Edits to a minibinder against a GFA family protein from Pseudomonadota

Target sequence: MERTASCLCGDLRITVDGDPAQVNMCSCTECQRRSGSAFQLGTFFQESQIKAIEGESRIYTRTGGSGNAIDLHFCPTCGVSVYFRPAARPSIVGIHGGCFADPDFPAPNTAGWNKHKHDWVVIPDGTEGFDENPQ

Starting binder sequence: GNEMAEKLNKYYQKVVAEFDKYPGLPKEFIEKWDKEGFFPLYQIDEPPDADPKSIKALQATMKKLKAEFDELVKEAA

Backbone model:
Amino acid sequence: MERTASCLCGDLRITVDGDPAQVNMCSCTECQRRSGSAFQLGTFFQESQIKAIEGESRIYTRTGGSGNAIDLHFCPTCGVSVYFRPAARPSIVGIHGGCFADPDFPAPNTAGWNKHKHDWVVIPDGTEGFDENPQ
Amino acid sequence: GNEMAEKLNKYYQKVVAEFDKYPGLPKEFIEKWDKEGFFPLYQIDEPPDADPKSIKALQATMKKLKAEFDELVKEAA
Repeated sequence: MERTASCLCGDLRITVDGDPAQVNMCSCTECQRRSGSAFQLGTFFQESQIKAIEGESRIYTRTGGSGNAIDLHFCPTCGVSVYFRPAARPSIVGIHGGCFADPDFPAPNTAGWNKHKHDWVVIPDGTEGFDENPQ
Repeated sequence: GNEMAEKLNKYYQKVVAEFDKYPGLPKEFIEKWDKEGFFPLYQIDEPPDADPKSIKALQATMKKLKAEFDELVKEAA
């Protein structure tokens, strides 16, 4: 099953085949800022699942507390961040789950940083929740 | 950065370098390492500061997975 994630204007698109290896919901303050949302929905695929990347992207590189870089790819026209590449595992690509715009997309496995979650956000029954980092 | 998280990442990098030398590792082990080793490390990097409790838990898990790897390599030899 092919899945396509897109920016708002449609210029930057990434198409993958199959299911994500992991889906993570993160409510930490940085994830809220980088998504412009109450939480970041990160979906992770093997690099080998990528069928196509179309359009140009610009990169914002973020370094986590462990020293690992994460390259955030965003559309230069509309500004929407679509996918990201963690330096710690080059065989994995992350895709912002909202960019699929698919209500049937798999639910998150884990929900981290619930201590910063908005009170009105509800963690799904199948999802393991954590006050801070998932364990 | 966070000194505990940086030490954990150095250990992660060392272990992954060893795994990469064995292209015949079982798919199930590679999936287990990604699920229990890599994804939690990525999640530790998502907030501005790493959570110390999560760092300790992940360190223990990575050591356990490394021991499983060592056993797989030993049995293949």

Every structure and binding effect described here is a computational prediction, not a measurement.

Trial 1. D51→S is predicted to be beneficial. D51, in a binder loop, lies against the target's E132, putting like charges close together. Serine is uncharged and hydrogen bonds to E132 through both its side chain and its backbone, so the gain plausibly comes from trading repulsion for a polar pairing. Nearby, the backbone of binder Q43 switches its hydrogen bond from target N133 to W113. This design becomes the parent sequence.

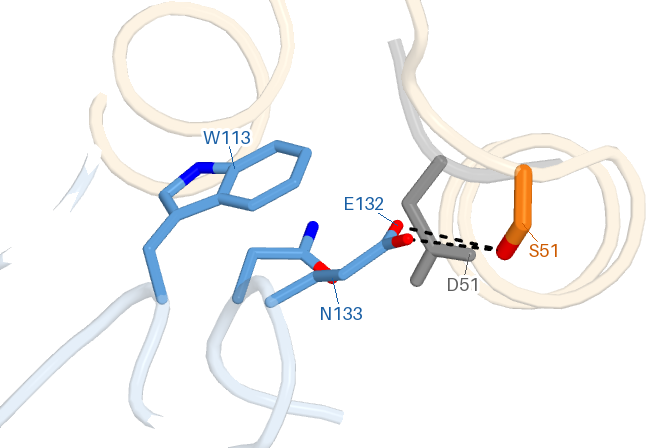
D51→S near target W113, E132 and N133, with the old side chain in gray, the new one in orange and target residues in blue. Here and below, any dashes link polar atoms that lie close in one sampled model; the text counts only contacts that most of the models share.

Trial 2. V16→W + W33→Q is predicted to be strongly deleterious. V16 in the binder's first helix and W33 in its second only graze target R89, and after the edits the complex can no longer be modelled with confidence. Such faint contacts don't explain the loss. Adding a bulky ring at one site and removing one at another may upset the packing between the helices. The parent sequence stays.

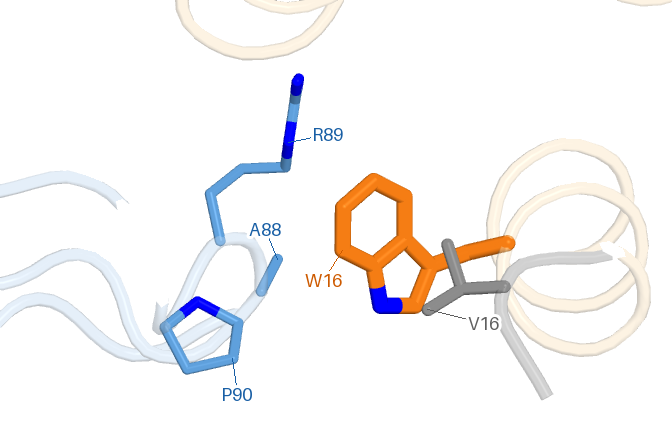
V16→W beside target A88, R89 and P90.

Trial 3. With A50→V + A57→V, the modelled interaction gets much weaker. Binder A50, in the loop, rests on target W113, while A57 in the third helix just reaches target Q135. No reliable bound arrangement emerges with the valines. Their branched side chains may crowd a tight spot or suit the local backbone poorly, though neither edit can be singled out. Both are dropped.

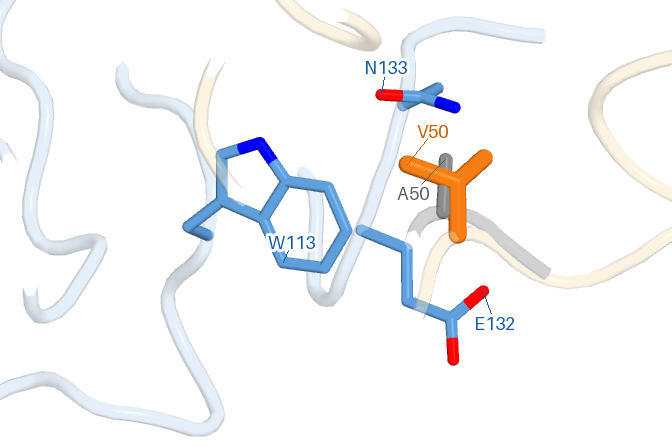
A50→V with target W113, E132 and N133.

Trial 4. N9→L + Y42→M is predicted to be neutral. In the first helix, leucine touches target S66 and N68 but cannot make the hydrogen bonds that N9 forms there. In the second helix, Y42 fills a hydrophobic patch of target F44, I70, F84 and P86 and hydrogen bonds to target R34; methionine reaches only I70 and P86. New contacts from binder F39 and Q43 may compensate, or the lost bonds may be worth little. The parent sequence is unchanged.

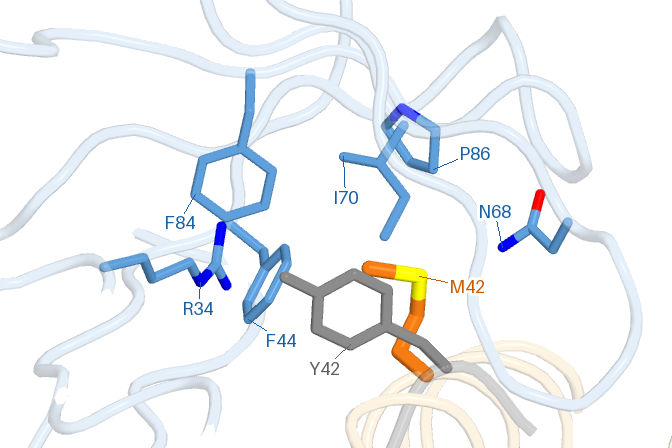
Y42→M among target R34, F44, I70, F84 and P86.

Trial 5. A5→Y is expected to leave affinity about the same. A5, early in the first helix, touches target S66, and tyrosine extends that contact to G65. Meanwhile binder N2 and N9 lose hydrogen bonds to the backbone of this same target loop. There seems to be room for a ring here but no net reward for it, and alanine stays.

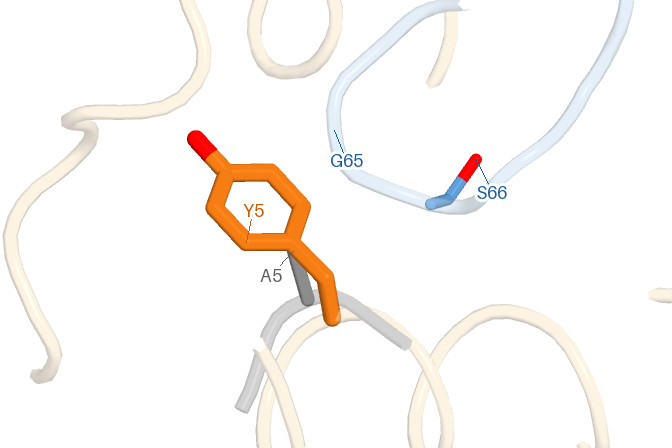
A5→Y next to target G65 and S66.

Trial 6. A5→H + D45→T is predicted to destabilize the complex. Histidine touches target G65 and S66, much as tyrosine does. D45, in the second helix, hydrogen bonds to the backbone of both residues and to the S66 hydroxyl, whereas threonine keeps only the backbone-to-backbone bond with G65 and some contact with S66. A carboxylate suits the exposed backbone NH groups of a glycine-rich loop, so its removal is the likelier cause, although it is not tested alone. Neither edit is kept.

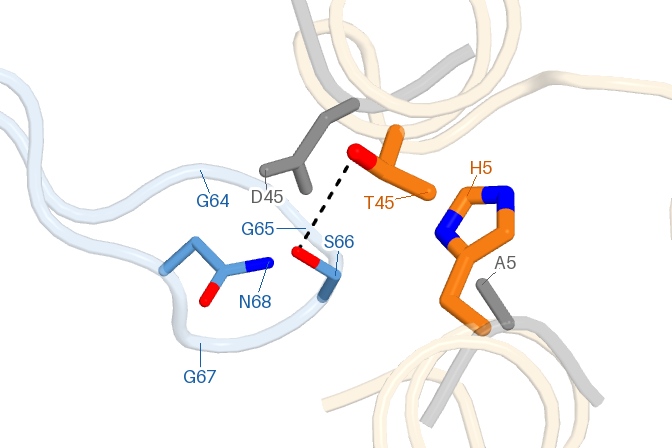
D45→T + A5→H along the target loop from G64 to N68.

Trial 7. Y42→H + Q43→M is expected to enhance affinity. Histidine covers the same hydrophobic target patch as tyrosine, without the hydrogen bond to target R34. Next door, methionine gives up glutamine's hydrogen bond to target N24 and instead lies against N24 and P134, keeping the backbone bond to W113. Binder D45 also gains a hydrogen bond to target N68. A flexible nonpolar chain may fit this surface better than an amide, but the credit belongs to the pair, and both enter the parent sequence.

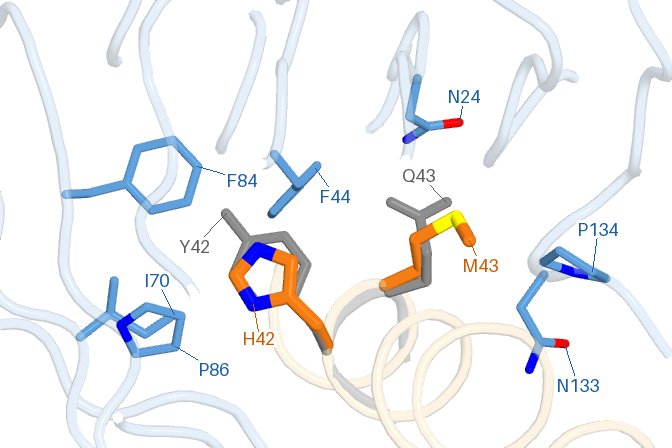
Q43→M + Y42→H with target N24, F44, I70, F84, P86 and P134.

Trial 8. H42→F is predicted to be deleterious. Phenylalanine touches the same target residues, F44, I70, F84 and P86, so its own contacts don't account for the result. Elsewhere, binder D45 loses hydrogen bonds to target G65 and N68, and binder E46 comes close to the like-charged target E30. The larger ring may nudge the helix out of position. Greater hydrophobicity is not enough here, and histidine remains.

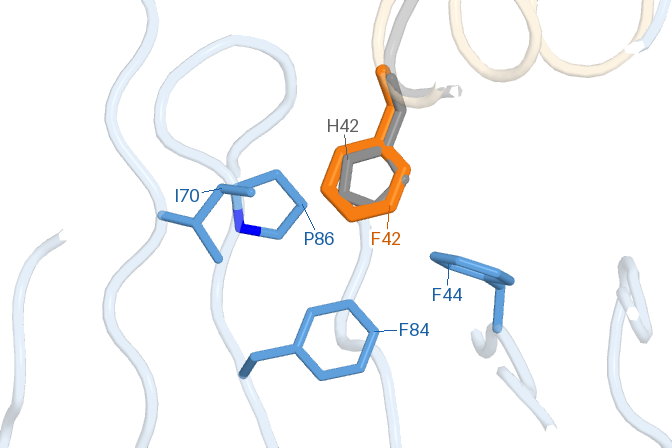
H42→F against target F44, I70, F84 and P86.

Trial 9. After V16→M + P47→S, the modelled interaction gets much stronger. V16 has no lasting contact with the target, while the longer methionine reaches R89, whose aliphatic stretch offers a nonpolar surface. Serine, just past the second helix, touches target C28 and W113 as proline does. Binder M43 gains packing against target C26 and W113, and binder E46 against C26. Removing proline's constraint may let this segment settle closer, but the two effects cannot be separated. Both edits are carried forward.

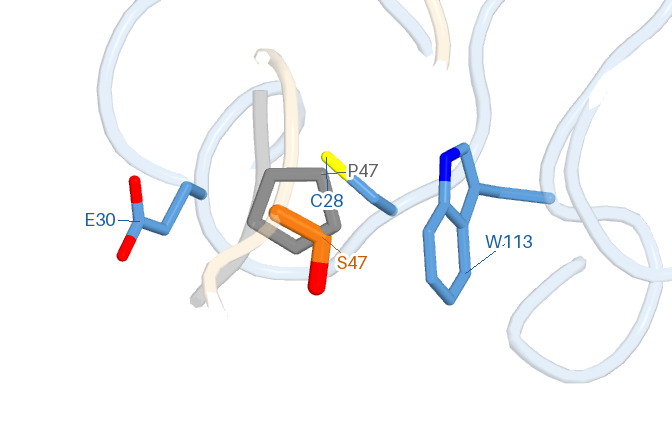
P47→S beside target C28, E30 and W113.

Trial 10. F39→L + S54→N is expected to reduce affinity. F39, in the second helix, lies across target Q22, F44 and I92, and the smaller leucine no longer reaches I92. In the third helix, asparagine keeps serine's hydrogen bond to target E132 but exchanges N133 for Q135. Binder M43 also loses packing, and binder E46 its salt bridge to target R62. Thinner hydrophobic coverage or a shift in polar partners could be responsible. The parent sequence stands.

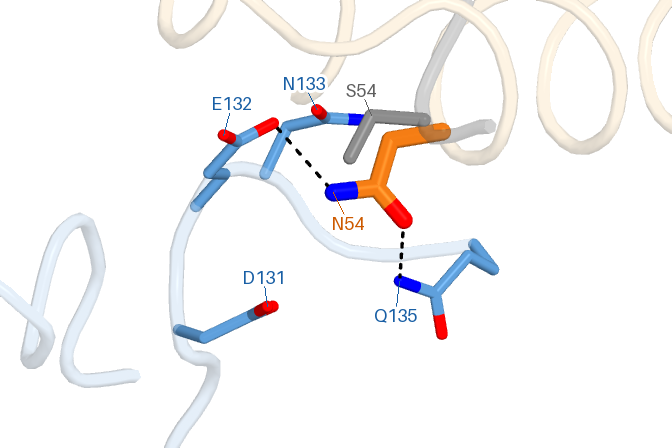
S54→N with target D131, E132, N133 and Q135.

Trial 11. A5→E + Y12→K is predicted to destabilize the complex severely. Glutamate touches target G65 and S66. Lysine, further along the first helix, preserves tyrosine's contact with target A88 and the hydrogen bond to its backbone. Binder N9 and Q13 lose hydrogen bonds to target S66 and N68, but the contacts hardly explain so large a drop. One possibility is that lysine brings an unwelcome positive charge near target R89. The pair is discarded.

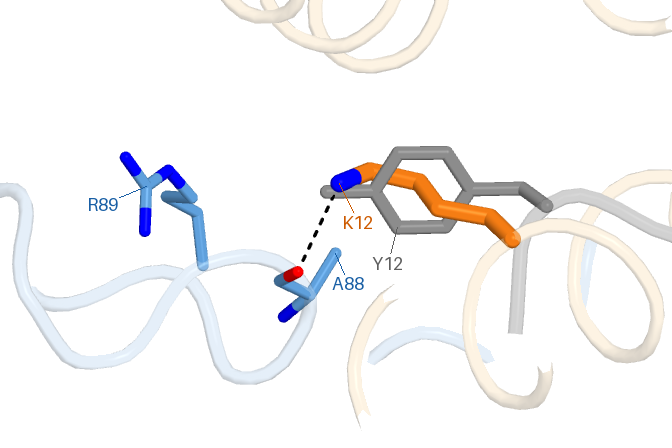
Y12→K near target A88 and R89.

Trial 12. F38→E is predicted to be highly deleterious. The F38 ring, on the second helix, nestles among target P86, A88, R89 and I92. Glutamate retains only I92 and adds a hydrogen bond to S91. The binder shifts on the target, its Y12 leaves A88, and its D34 loses the salt bridge to R89. This single edit suggests that the ring anchors the whole arrangement, in a site ill suited to a charge. F38 stays.

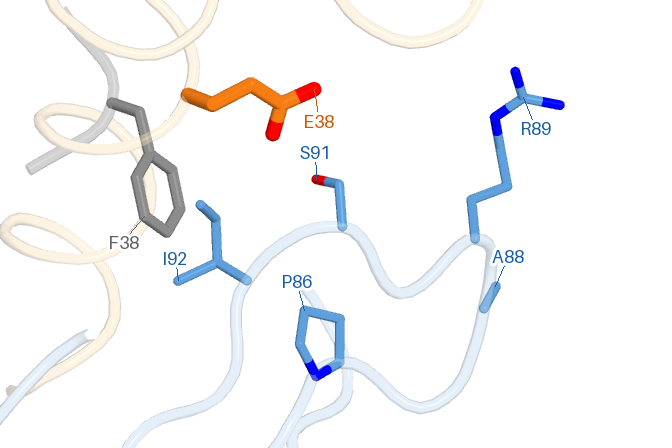
F38→E among target P86, A88, R89, S91 and I92.

Trial 13. D34→L + E46→Q is expected to reduce affinity sharply. Both edits remove an acid from the second helix. Leucine touches target I92 in place of D34's salt bridge to R89. Glutamine lies against target C26 and C28 but lacks E46's salt bridges to target R34 and R62, and the backbone bond to R62 goes too. The lost charge pairing is the probable cause, in unknown proportions, and both acids are retained.

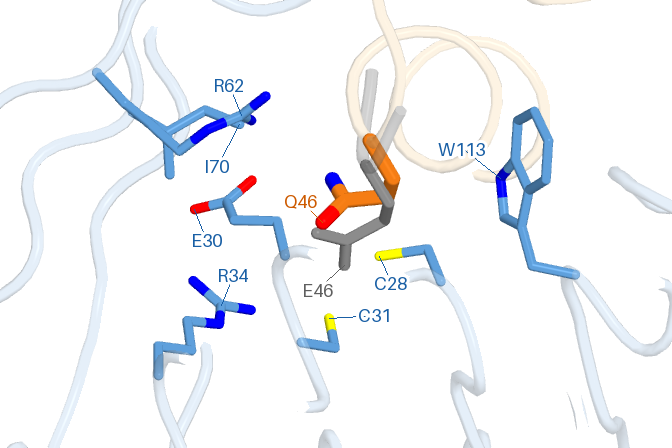
E46→Q with target C28, E30, C31, R34 and R62.

Trial 14. P48→K leaves the modelled interaction essentially unchanged. Like proline, lysine at this loop position touches target E30. It adds a hydrogen bond to the backbone of target T63, and binder S47 gains a backbone bond to target G65, but the new positive charge sits near target R62. These effects may cancel. The parent sequence keeps proline.

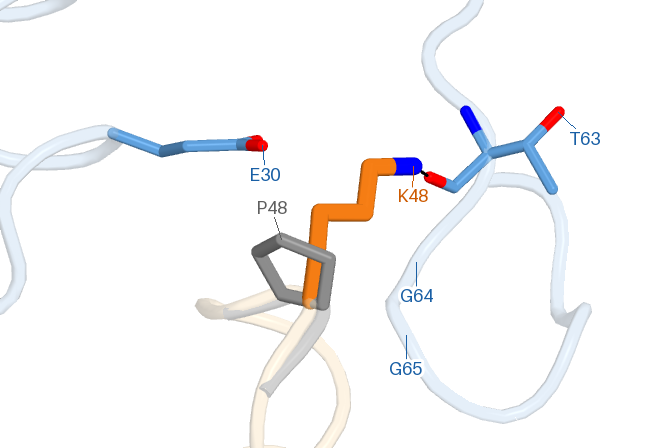
P48→K near target E30, T63, G64 and G65.

Trial 15. With E46→R, the modelled interaction gets weaker. Glutamate pairs with target R34 and R62; arginine instead forms a salt bridge with target E30 and lies against C28 and W113, with its charge close to that of R34. Binder M43, S47 and P48 each lose some packing. The new ion pair apparently cannot repay these losses, which supports a preference for an acid here. The edit is not adopted.

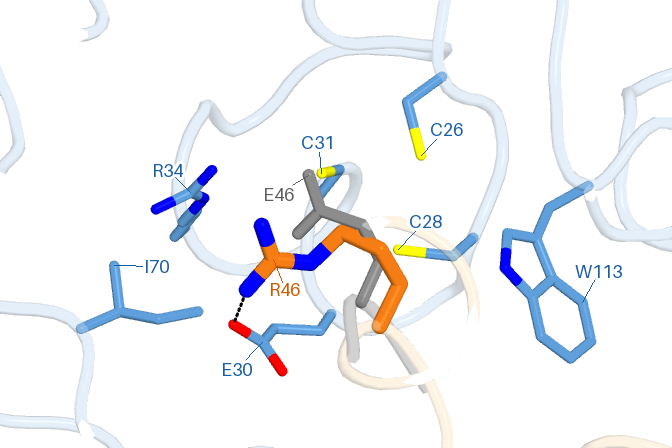
E46→R with target C28, E30, R34 and W113.

Trial 16. S47→Q + L58→Y is predicted to be deleterious. Glutamine keeps the loop's contacts with target C28 and W113 and adds hydrogen bonds to T29 and the backbone of E30. In the third helix, tyrosine only brushes target N133, as leucine does. However, binder F39, M43 and E46 lose contact with target I92, W113 and C31, respectively. The added bonds may come at the expense of packing, or tyrosine may disturb the binder's fold. The parent sequence is kept.

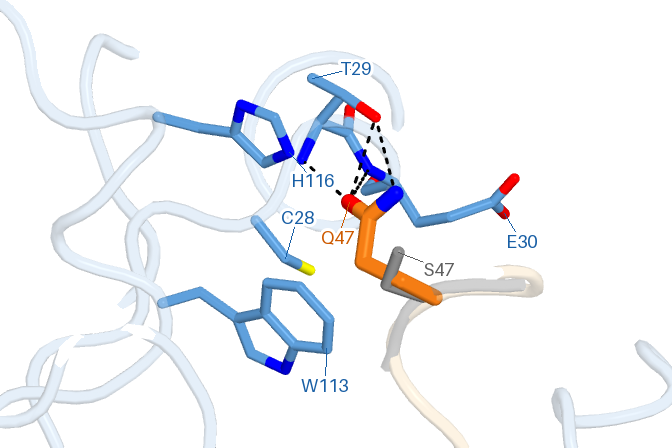
S47→Q beside target C28, T29, E30 and W113.

Trial 17. A5→D + H42→L is predicted to destabilize the complex greatly. Aspartate touches target G65 and S66. H42 in the current parent sequence lies on target F44 and F84, whereas leucine reaches only F44, and binder D45 loses its hydrogen bonds to target G65. Poorer filling of the patch could be to blame, as could an acid at position 5, a feature shared with trial 11. Neither edit is carried forward.

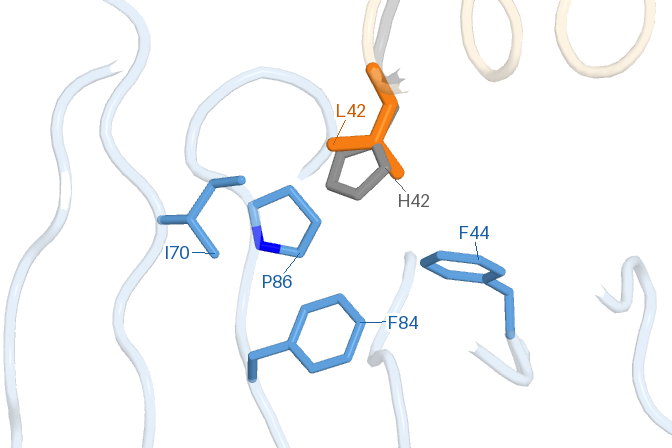
H42→L at target F44, I70, F84 and P86.

The best design overall is the one from trial 9, carrying V16→M + Y42→H + Q43→M + P47→S + D51→S, and it is predicted to bind much more strongly than the starting binder.

Final binder sequence: GNEMAEKLNKYYQKVMAEFDKYPGLPKEFIEKWDKEGFFPLHMIDESPDASPKSIKALQATMKKLKAEFDELVKEAA

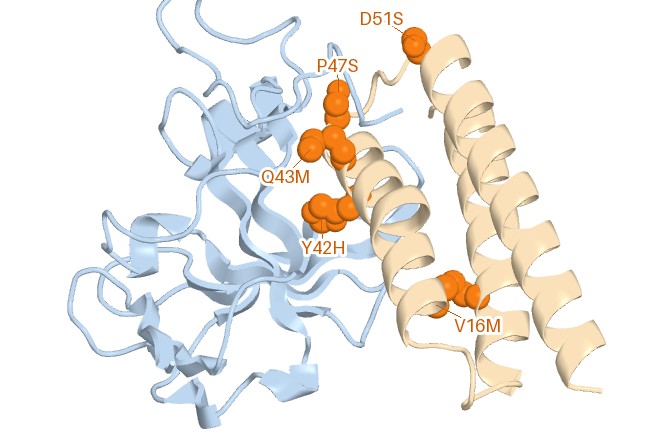
The whole final complex, with the target in pale blue, the binder in pale orange and the side chains that differ from the start as orange spheres.

The predictions favor a binder whose second helix carries the interface. Position 38 wants a large nonpolar side chain, such as phenylalanine, against target P86, A88, R89 and I92. At 42, on target F44 and F84, histidine does better than phenylalanine. An acid at 46 suits target R34 and R62. Paired edits give less direct support for F39 on target F44 and I92, M43 between target N24, C26, W113 and P134, D45 on the target's G64 to N68 loop, and D34 opposite target R89.

Around that core, the predictions favor a small, uncharged hydrogen bonder at 51, facing target E132, and the combination of M16 on target R89 with S47 on target C28 and W113. Tyrosine at 5 and lysine at 48 are tolerated without predicted gain. The clearest things to avoid are glutamate at 38, arginine at 46 and an acid beside target E132. Acids at 5, lysine at 12, tryptophan at 16, glutamine at 33 and valines at 50 and 57 are suspect, though each appears only in combination. Extra hydrogen bonds alone are a poor guide when they displace existing packing or charge pairs.